The target is a FixJ family two-component response regulator from Burkholderiaceae.

Target sequence: MAIVYLVDDDALIRRSLAGLLKSAGHTATCFESGEAFLASETVAQACCILLDLKLGGMNGLDVQRALIERGTAIPVIFISSHGEEEVVDKALRQGAIAFFHKPFSVDRILALIDEIGTRQRSAASPS

Starting minibinder: SARDALIEEIRRRLLAESDDPEIVEVFIEFLRRQGPDLEMLRGWFRAMLRYVRMARRERRAAQ

The two are predicted to dock like this:
Amino acid sequence: MAIVYLVDDDALIRRSLAGLLKSAGHTATCFESGEAFLASETVAQACCILLDLKLGGMNGLDVQRALIERGTAIPVIFISSHGEEEVVDKALRQGAIAFFHKPFSVDRILALIDEIGTRQRSAASPS
Amino acid sequence: SARDALIEEIRRRLLAESDDPEIVEVFIEFLRRQGPDLEMLRGWFRAMLRYVRMARRERRAAQ
């Protein structure tokens, strides 16, 4: 089980992905804007962050930059309909662990989230 | 088209198992935004079906 933060200004995406994450045994906490997400003091509890590039206010790269400035180490995964090669390269250079273009495979995203959760549990309890 | 026929079949099957037709319409609109890859649509359908079955079980357990 992983706690996943989802930042997307599209209610359809938030509802759909939150439901699908729950069905895979995860918990989703959703935010409709980058500003609302950054105002949350509980971000450190997330296993990873699913972040849309195009948001109504701050864009996804701005949110990623703000997380870096705060020293947040939580993995960032971008999901976007918009992602020219230069933007994708910038997101990855800034430390995003993946970038998925819409339309995307649910299986690939769930597999990545499971892998992150497994690695975090292994790192917290090395035997 | 084959894509439209698949999406309509998915709607029918999700409605048959869900107590919440609103979430089914949300899912169908989400599927309409996906591309033409039928296997991708079937992957999403399997996840959505799991969700509606889980939600129904949870609702029945709360009664």
């Amino acid at each position: 089980m992983a706690i996943v933060y989802l930042v997307d200004d599209d209610a359809l995406i938030r509802r759909s992905l939150a439901g699908l994450l729950k069905s895979a045994g995860h918990t989703a906490t959703c935010f409709e804007s980058g500003e609302a997400f950054l105002a949350s003091e509980t971000v450190a509890q997330a296993c990873c962050i699913l972040l849309d590039l195009k948001l109504g206010g701050m864009n996804g790269l701005d949110v990623q930059r703000a997380l870096i400035e705060r020293g947040t180490a939580i993995p960032v995964i971008f999901i976007s309909s918009h992602g020219e090669e230069e933007v994708v390269d910038k997101a990855l250079r800034q430390g995003a662990i993946a970038f998925f273009h819409k339309p995307f495979s649910v299986d690939r995203i769930l597999a990545l989230i499971d892998e992150i959760g497994t690695r975090q549990r292994s790192a917290a309890s090395p035997s | 088209s084959a894509r439209d026929a698949l999406i309509e079949e998915i709607r029918r099957r999700l409605l048959a198992e869900s107590d919440d037709p609103e979430i089914v319409e949300v899912f169908i609109e989400f599927l309409r935004r996906q591309g033409p890859d039928l296997e991708m649509l079937r992957g999403w359908f399997r996840a959505m079906l799991r969700y509606v079955r889980m939600a129904r079980r949870e609702r029945r357990a709360a009664q």

Every structure and effect on binding described here is computed, not measured.

## Round 1

What do D37→S in a binder loop + G43→E in helix 3 do? Predicted binding is stronger, and this design becomes the parent. Glycine only grazed target V106, whereas glutamate hydrogen-bonds to target S105 and lies against D107, despite their shared charge. Binder F30 also gains target F104. Position 37 makes no lasting contact, so E43 is the likelier contributor, though neither swap is tested alone.

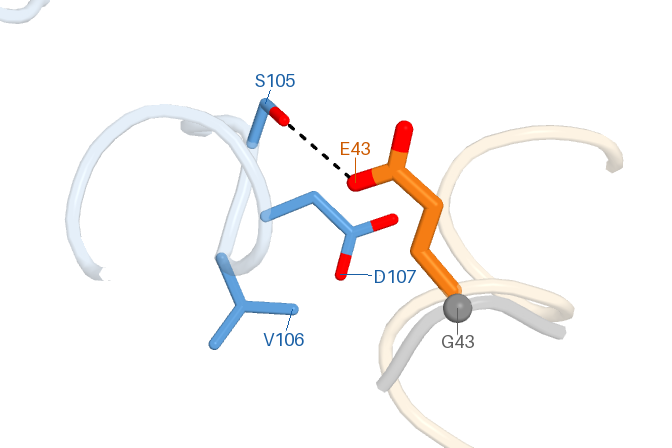
G43→E beside target S105, V106 and D107, with the old side chain gray, the new orange and the target blue. These views use one predicted model apiece and draw its polar contacts as dashes; some don't hold up in repeat predictions, and the text doesn't count them.

## Round 2

How does A47→P fare in helix 3? It underperforms the parent in silico. Proline keeps alanine's contact with target V106 and adds L20, but it cannot donate a helical backbone hydrogen bond, which may cost more than the contact returns.

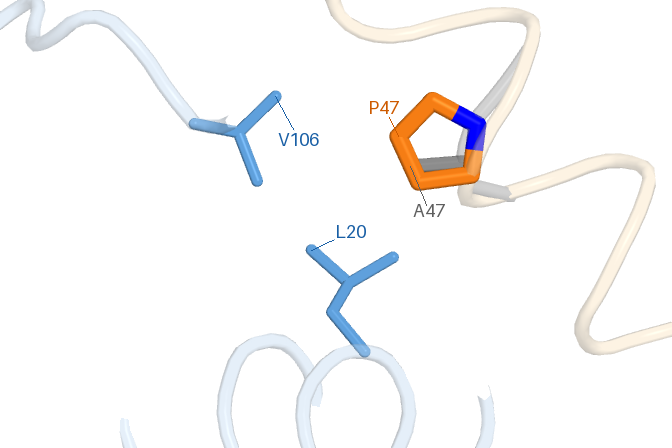
A47→P with target L20 and V106.

## Round 3

What follows from V26→A in helix 2? Predicted binding is weaker. Valine rested against target L12 and R15, while alanine only skims L12 and S16. Binder I23 and Q34 gain contacts and A47 loses one, but the simplest inference is that valine's extra carbons fill useful space.

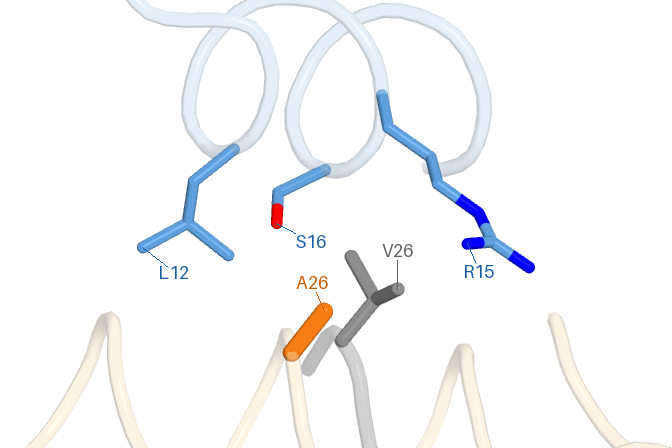
V26→A with target L12, R15 and S16.

## Round 4

And R50→M, in helix 3? The variant is inferior by the score. Arginine lay against target S23, which methionine hardly reaches. A long polar side chain may suit this serine's surroundings better than a greasy one.

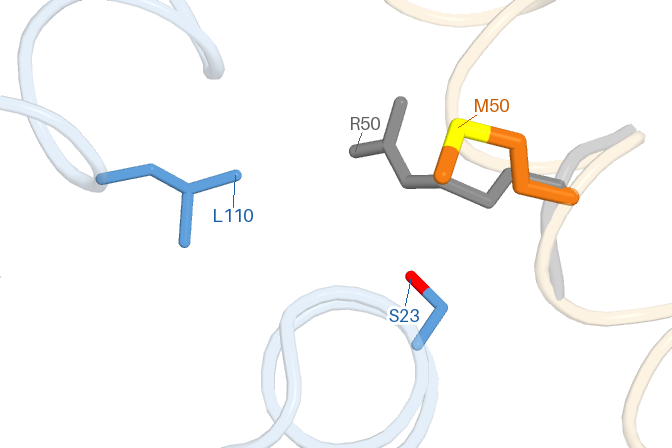
R50→M with target S23 and L110.

## Round 5

What happens with R33→K + Y51→I + E58→Y, spanning both helices? The set is predicted to be severely damaging. In the parent, R33 pairs with target D10 and touches L12, Y51 covers target G19 and S23, and E58 pairs with target K22. The variant cannot be placed reliably, so we have no new contacts to read and no single swap to blame.

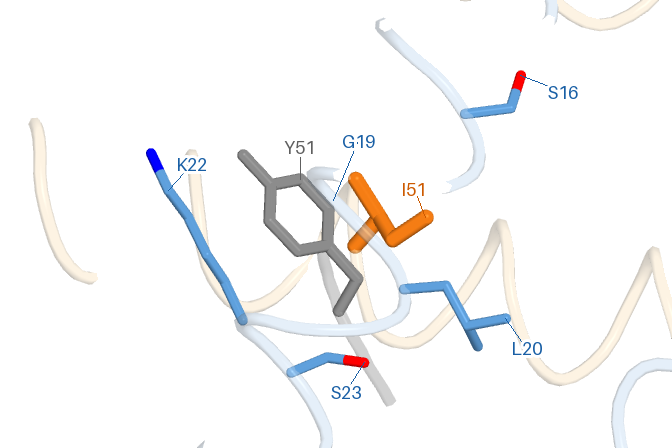
Y51→I with target S16, G19, L20, K22 and S23.

## Round 6

Where do E22→M + I23→L + E29→Q in helix 2 leave us? With weaker predicted binding. Methionine gives up glutamate's salt bridge to target R15, and binder M48 loses target L20. Position 23 still brushes R15, and position 29 still meets target L12. The lost charge pair is a possible cause, but it is not isolated.

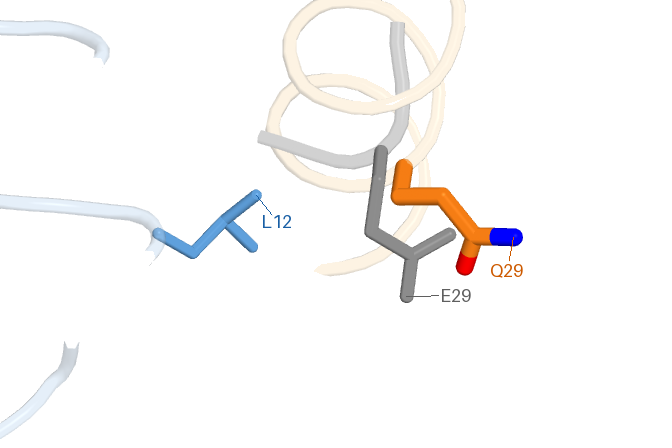
E29→Q with target L12.

## Round 7

What about Q34→F in helix 2 + E43→N in helix 3? The pair underperforms in silico. Phenylalanine firms up glutamine's faint contacts with target I13 and K102. Asparagine stays beside target D107 without the charge conflict, but loses the hydrogen bond to S105, and binder F30 leaves target F104. Those losses may outweigh the gains.

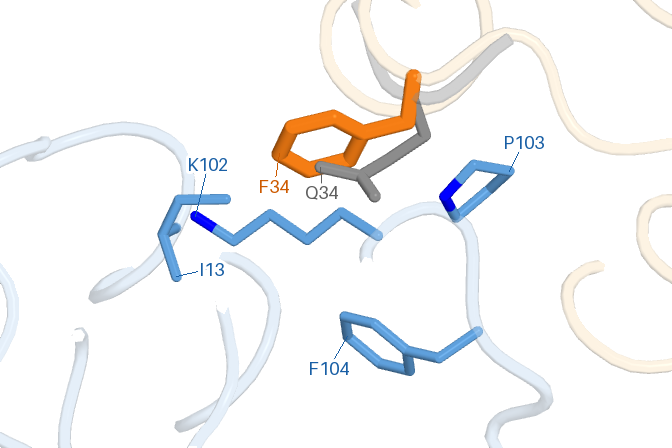
Q34→F with target I13, K102, P103 and F104.

## Round 8

How do E22→K + F27→H + R46→K compare with the parent? Predicted binding is far weaker. Salt bridges vanish from position 22 to target R15 and from position 46 to target D107. Histidine hydrogen-bonds to target S16 but lacks phenylalanine's contact with L20. Binder V26, W44 and A47 also lose hydrophobic contacts, suggesting a widely loosened interface.

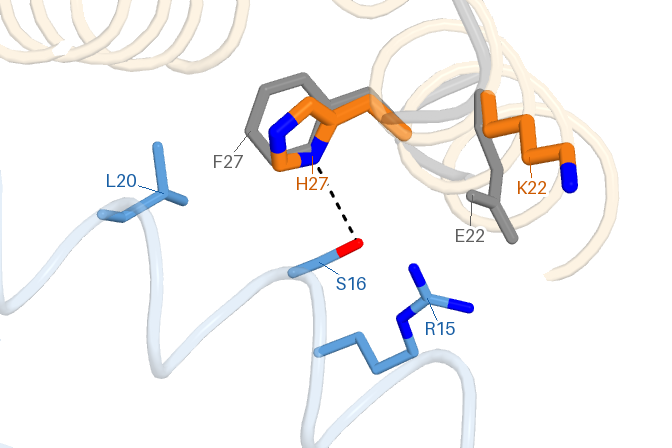
F27→H + E22→K with target R15, S16 and L20.

## Round 9

What does one added hydroxyl, F30→Y, do in helix 2? It is predicted to be damaging. Phenylalanine touched target L12, I13, S16 and F104, and tyrosine retains only I13 and S16. Binder P36 gains a contact, but W44, A47 and M48 each lose one. The hydroxyl probably fits poorly in this largely nonpolar patch.

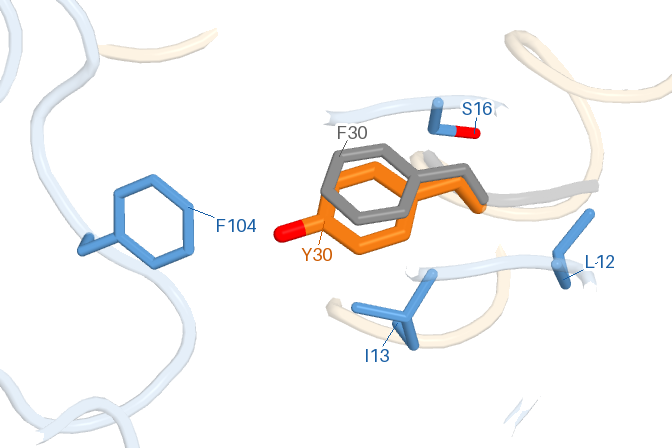
F30→Y with target L12, I13, S16 and F104.

## Round 10

What comes of three aromatic swaps, Q34→W + W44→Y + M48→F? The variant outperforms in silico and becomes the parent. Tryptophan settles against target I13, K102, P103 and F104, which glutamine only grazed. Y44 has less reach than W44 but keeps target L20, V106 and the hydrogen bond to the F104 backbone. F48, like methionine, meets L20.

Nearby, binder F30 trades target F104 for L17, Y51 trades target S23 for K22, and A47 eases off V106. The rings may share the hydrophobic surface better, but the credit belongs to the set.

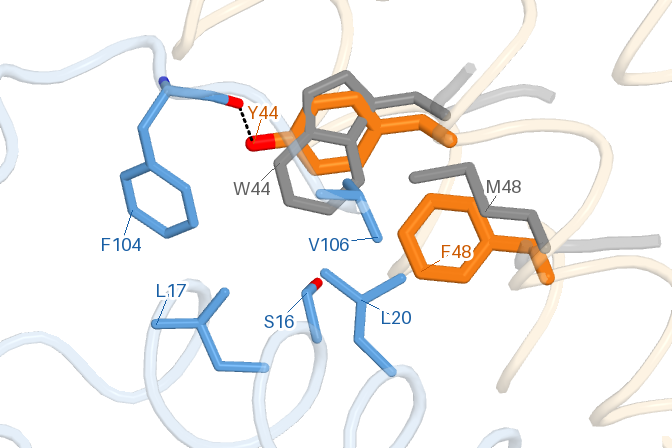
W44→Y + M48→F with target S16, L17, L20, F104 and V106.

## Round 11

Next, what of E29→F + F30→H + R50→Q? The result is far inferior by the score, with no trustworthy placement. In the parent, E29 touches target L12, F30 spans L12, I13, S16 and L17, and R50 hydrogen-bonds to the target's S23 backbone. Given round 9, a polar ring at 30 is a reasonable suspect, though only one of three.

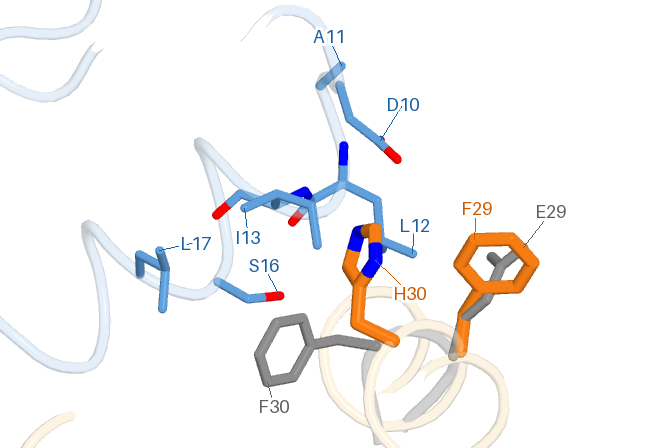
F30→H + E29→F, laid onto the parent's pose, with target D10, A11, L12, I13, S16 and L17.

## Round 12

How does F48→Y play out in helix 3? It is predicted to be tolerated, with little change, and the parent stays. Either ring rests on target L20. Binder F27 shifts from target S16 to L20, while F30 and E43 each shed a contact. There appears to be more room for a hydroxyl here than at 30.

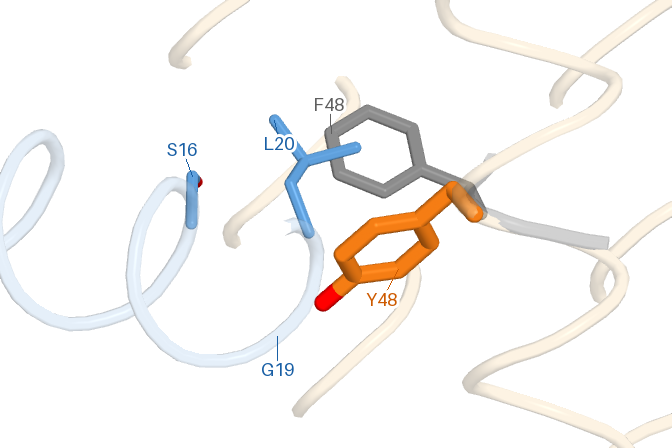
F48→Y with target S16, G19 and L20.

## Round 13

What do we get from W34→Y + G35→W + Y44→W? Weaker predicted binding. Y34 hydrogen-bonds to target D10 and keeps I13 and K102, but loses P103 and F104. W35, in the loop, skims target P103 much as glycine did. W44 regains F104, while binder F30 loses target L17. Reduced coverage at 34 or lost loop flexibility could be responsible.

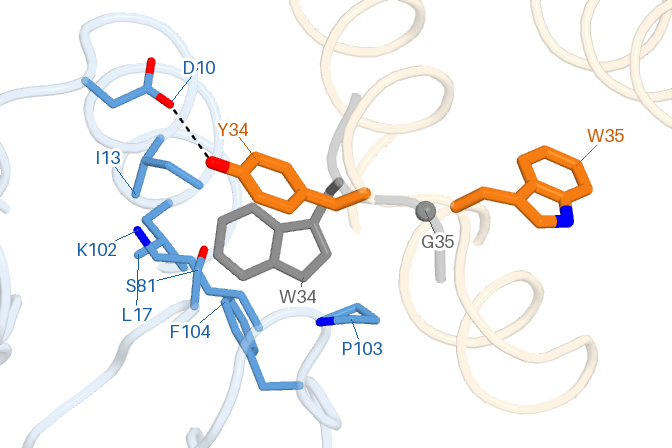
W34→Y + G35→W with target D10, I13, L17, S81, K102, P103 and F104.

## Round 14

What if W34→Q + A47→P are combined? Predicted binding is about the same, and the parent is kept. Glutamine only brushes target I13, K102 and P103, while proline presses on target L20, which alanine grazed. Binder F30 moves from target L17 back to F104, and E43 loosens. The contacts do not explain the tie, but it cautions against crediting W34 alone for round 10 or ruling out proline at 47.

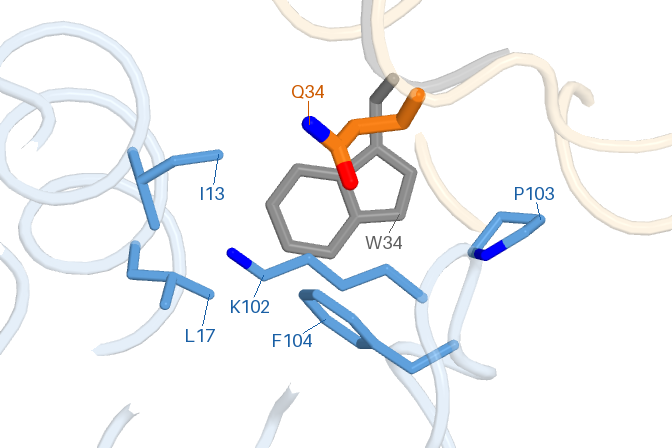
W34→Q with target I13, L17, K102, P103 and F104.

## Round 15

How do V26→E + Y44→D + A47→S perform? They are inferior by the score. E26 keeps target L12 and takes over the R15 salt bridge from binder E22. D44 gives up target L20 and the F104 backbone bond, instead hydrogen-bonding along S105 to D107, near D107's like charge. S47 also bonds to D107, while binder E43 loses its bond to S105. The new polar contacts apparently fail to repay the lost ring and added repulsion.

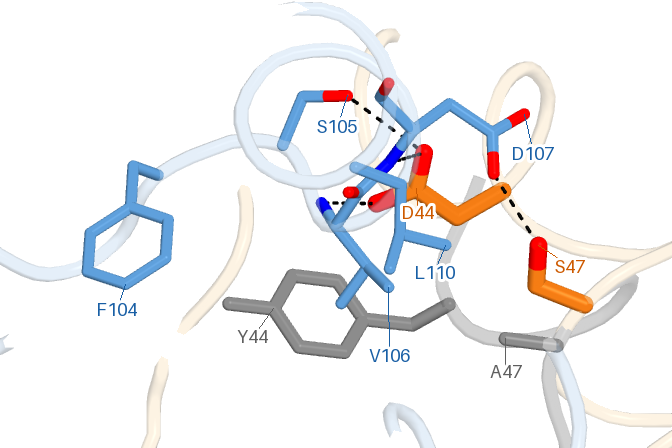
Y44→D + A47→S, the old binder laid onto the new pose, with target F104, S105, V106, D107 and L110.

## Round 16

What does R33→K do by itself? It is predicted to be advantageous, and gives us a new parent. In the previous parent, arginine touched target L12 but no longer paired with D10. Lysine keeps L12 and restores that salt bridge, perhaps because its shorter chain positions the charge better. This makes it a less likely culprit in round 5, although the surrounding binder has changed.

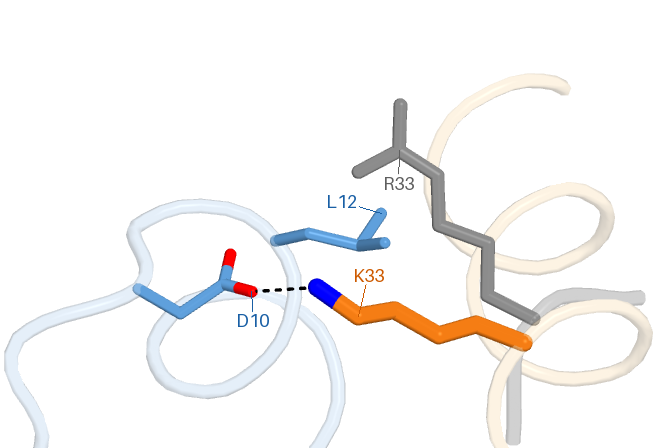
R33→K with target D10 and L12.

## Round 17

What is the effect of E43→A + Y44→R + R50→E in helix 3? Predicted binding is much weaker, and no dependable pose emerges. The swaps remove E43, which hydrogen-bonds along target S105 to D107; Y44, which engages target L20, V106 and the F104 backbone; and R50, which bonds to the target's S23 backbone. Their individual costs cannot be separated.

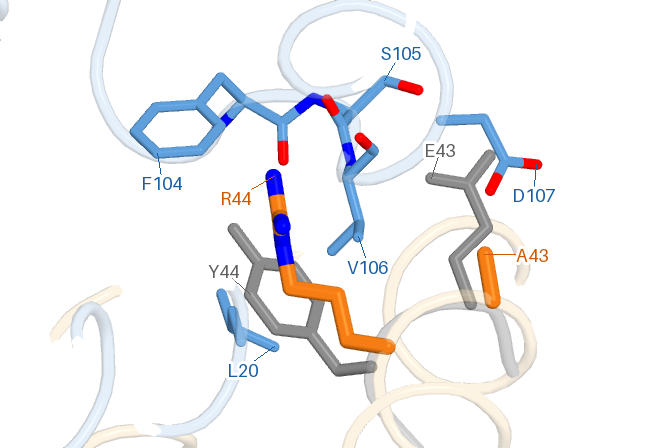
Y44→R + E43→A, laid onto the parent's pose, with target L20, F104, S105, V106 and D107.

## Round 18

Where do E22→K + M54→T land? About level with the parent in silico, so neither is adopted. Position 22 loses its salt bridge to target R15, position 54 loses target S23, and neither replacement makes a lasting contact. These outlying contacts seem dispensable here, suggesting that the E22 bridge alone does not explain rounds 6 and 8.

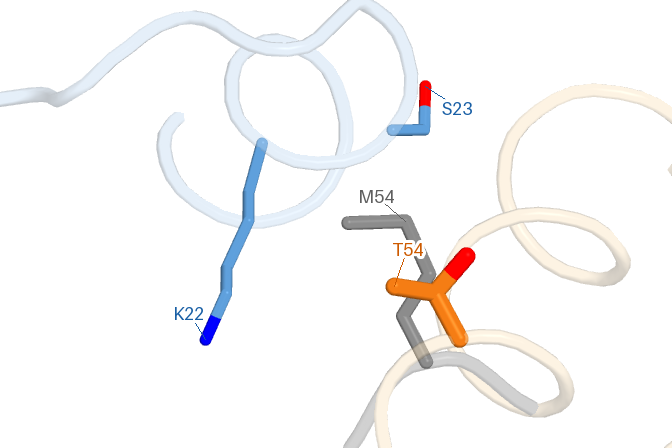
M54→T with target K22 and S23.

## What the target wants

Which design comes out on top? The one from round 16, with a confidently modelled interface and far stronger predicted binding than the start. It carries K33, W34, S37, E43, Y44 and F48.

Final sequence: SARDALIEEIRRRLLAESDDPEIVEVFIEFLRKWGPSLEMLREYFRAFLRYVRMARRERRAAQ

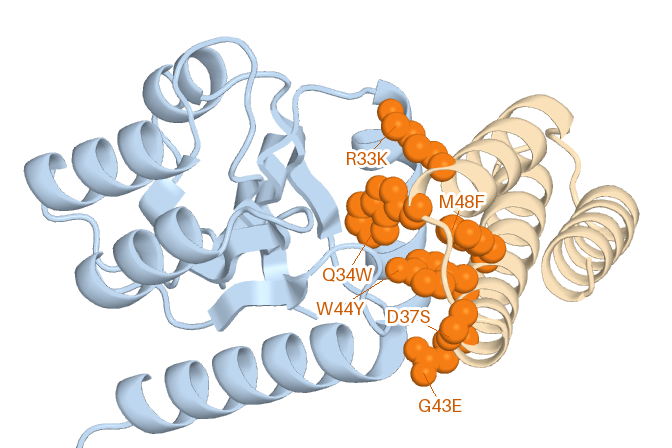
The final complex, with the target pale blue, the binder pale orange and side chains that differ from the start as orange spheres.

The predictions favor hydrophobic coverage of target L12, I13, L17, L20, P103, F104 and V106. On binder helix 2, that means valine over alanine at 26 and phenylalanine over tyrosine at 30. Tryptophan at 34 covers the most surface, though it is not shown to be essential. On helix 3, they favor a ring at 44 that also hydrogen-bonds to the target's F104 backbone, and either phenylalanine or tyrosine at 48.

Around this core, they favor polar side chains with the right reach: lysine at 33 for target D10, glutamate at 43 for S105 and the adjoining backbone, and arginine at 50 for S23. Binder F27, R46 and Y51 are worth retaining, although each was changed only within a group. Positions 22 and 54 look more forgiving.

What should be avoided? The predictions disfavor polar rings at 30, charges in place of the ring at 44, and stripping several anchoring contacts at once, while proline at 47 is at best neutral. An extra hydrogen bond is not favored when it comes at the expense of hydrophobic coverage.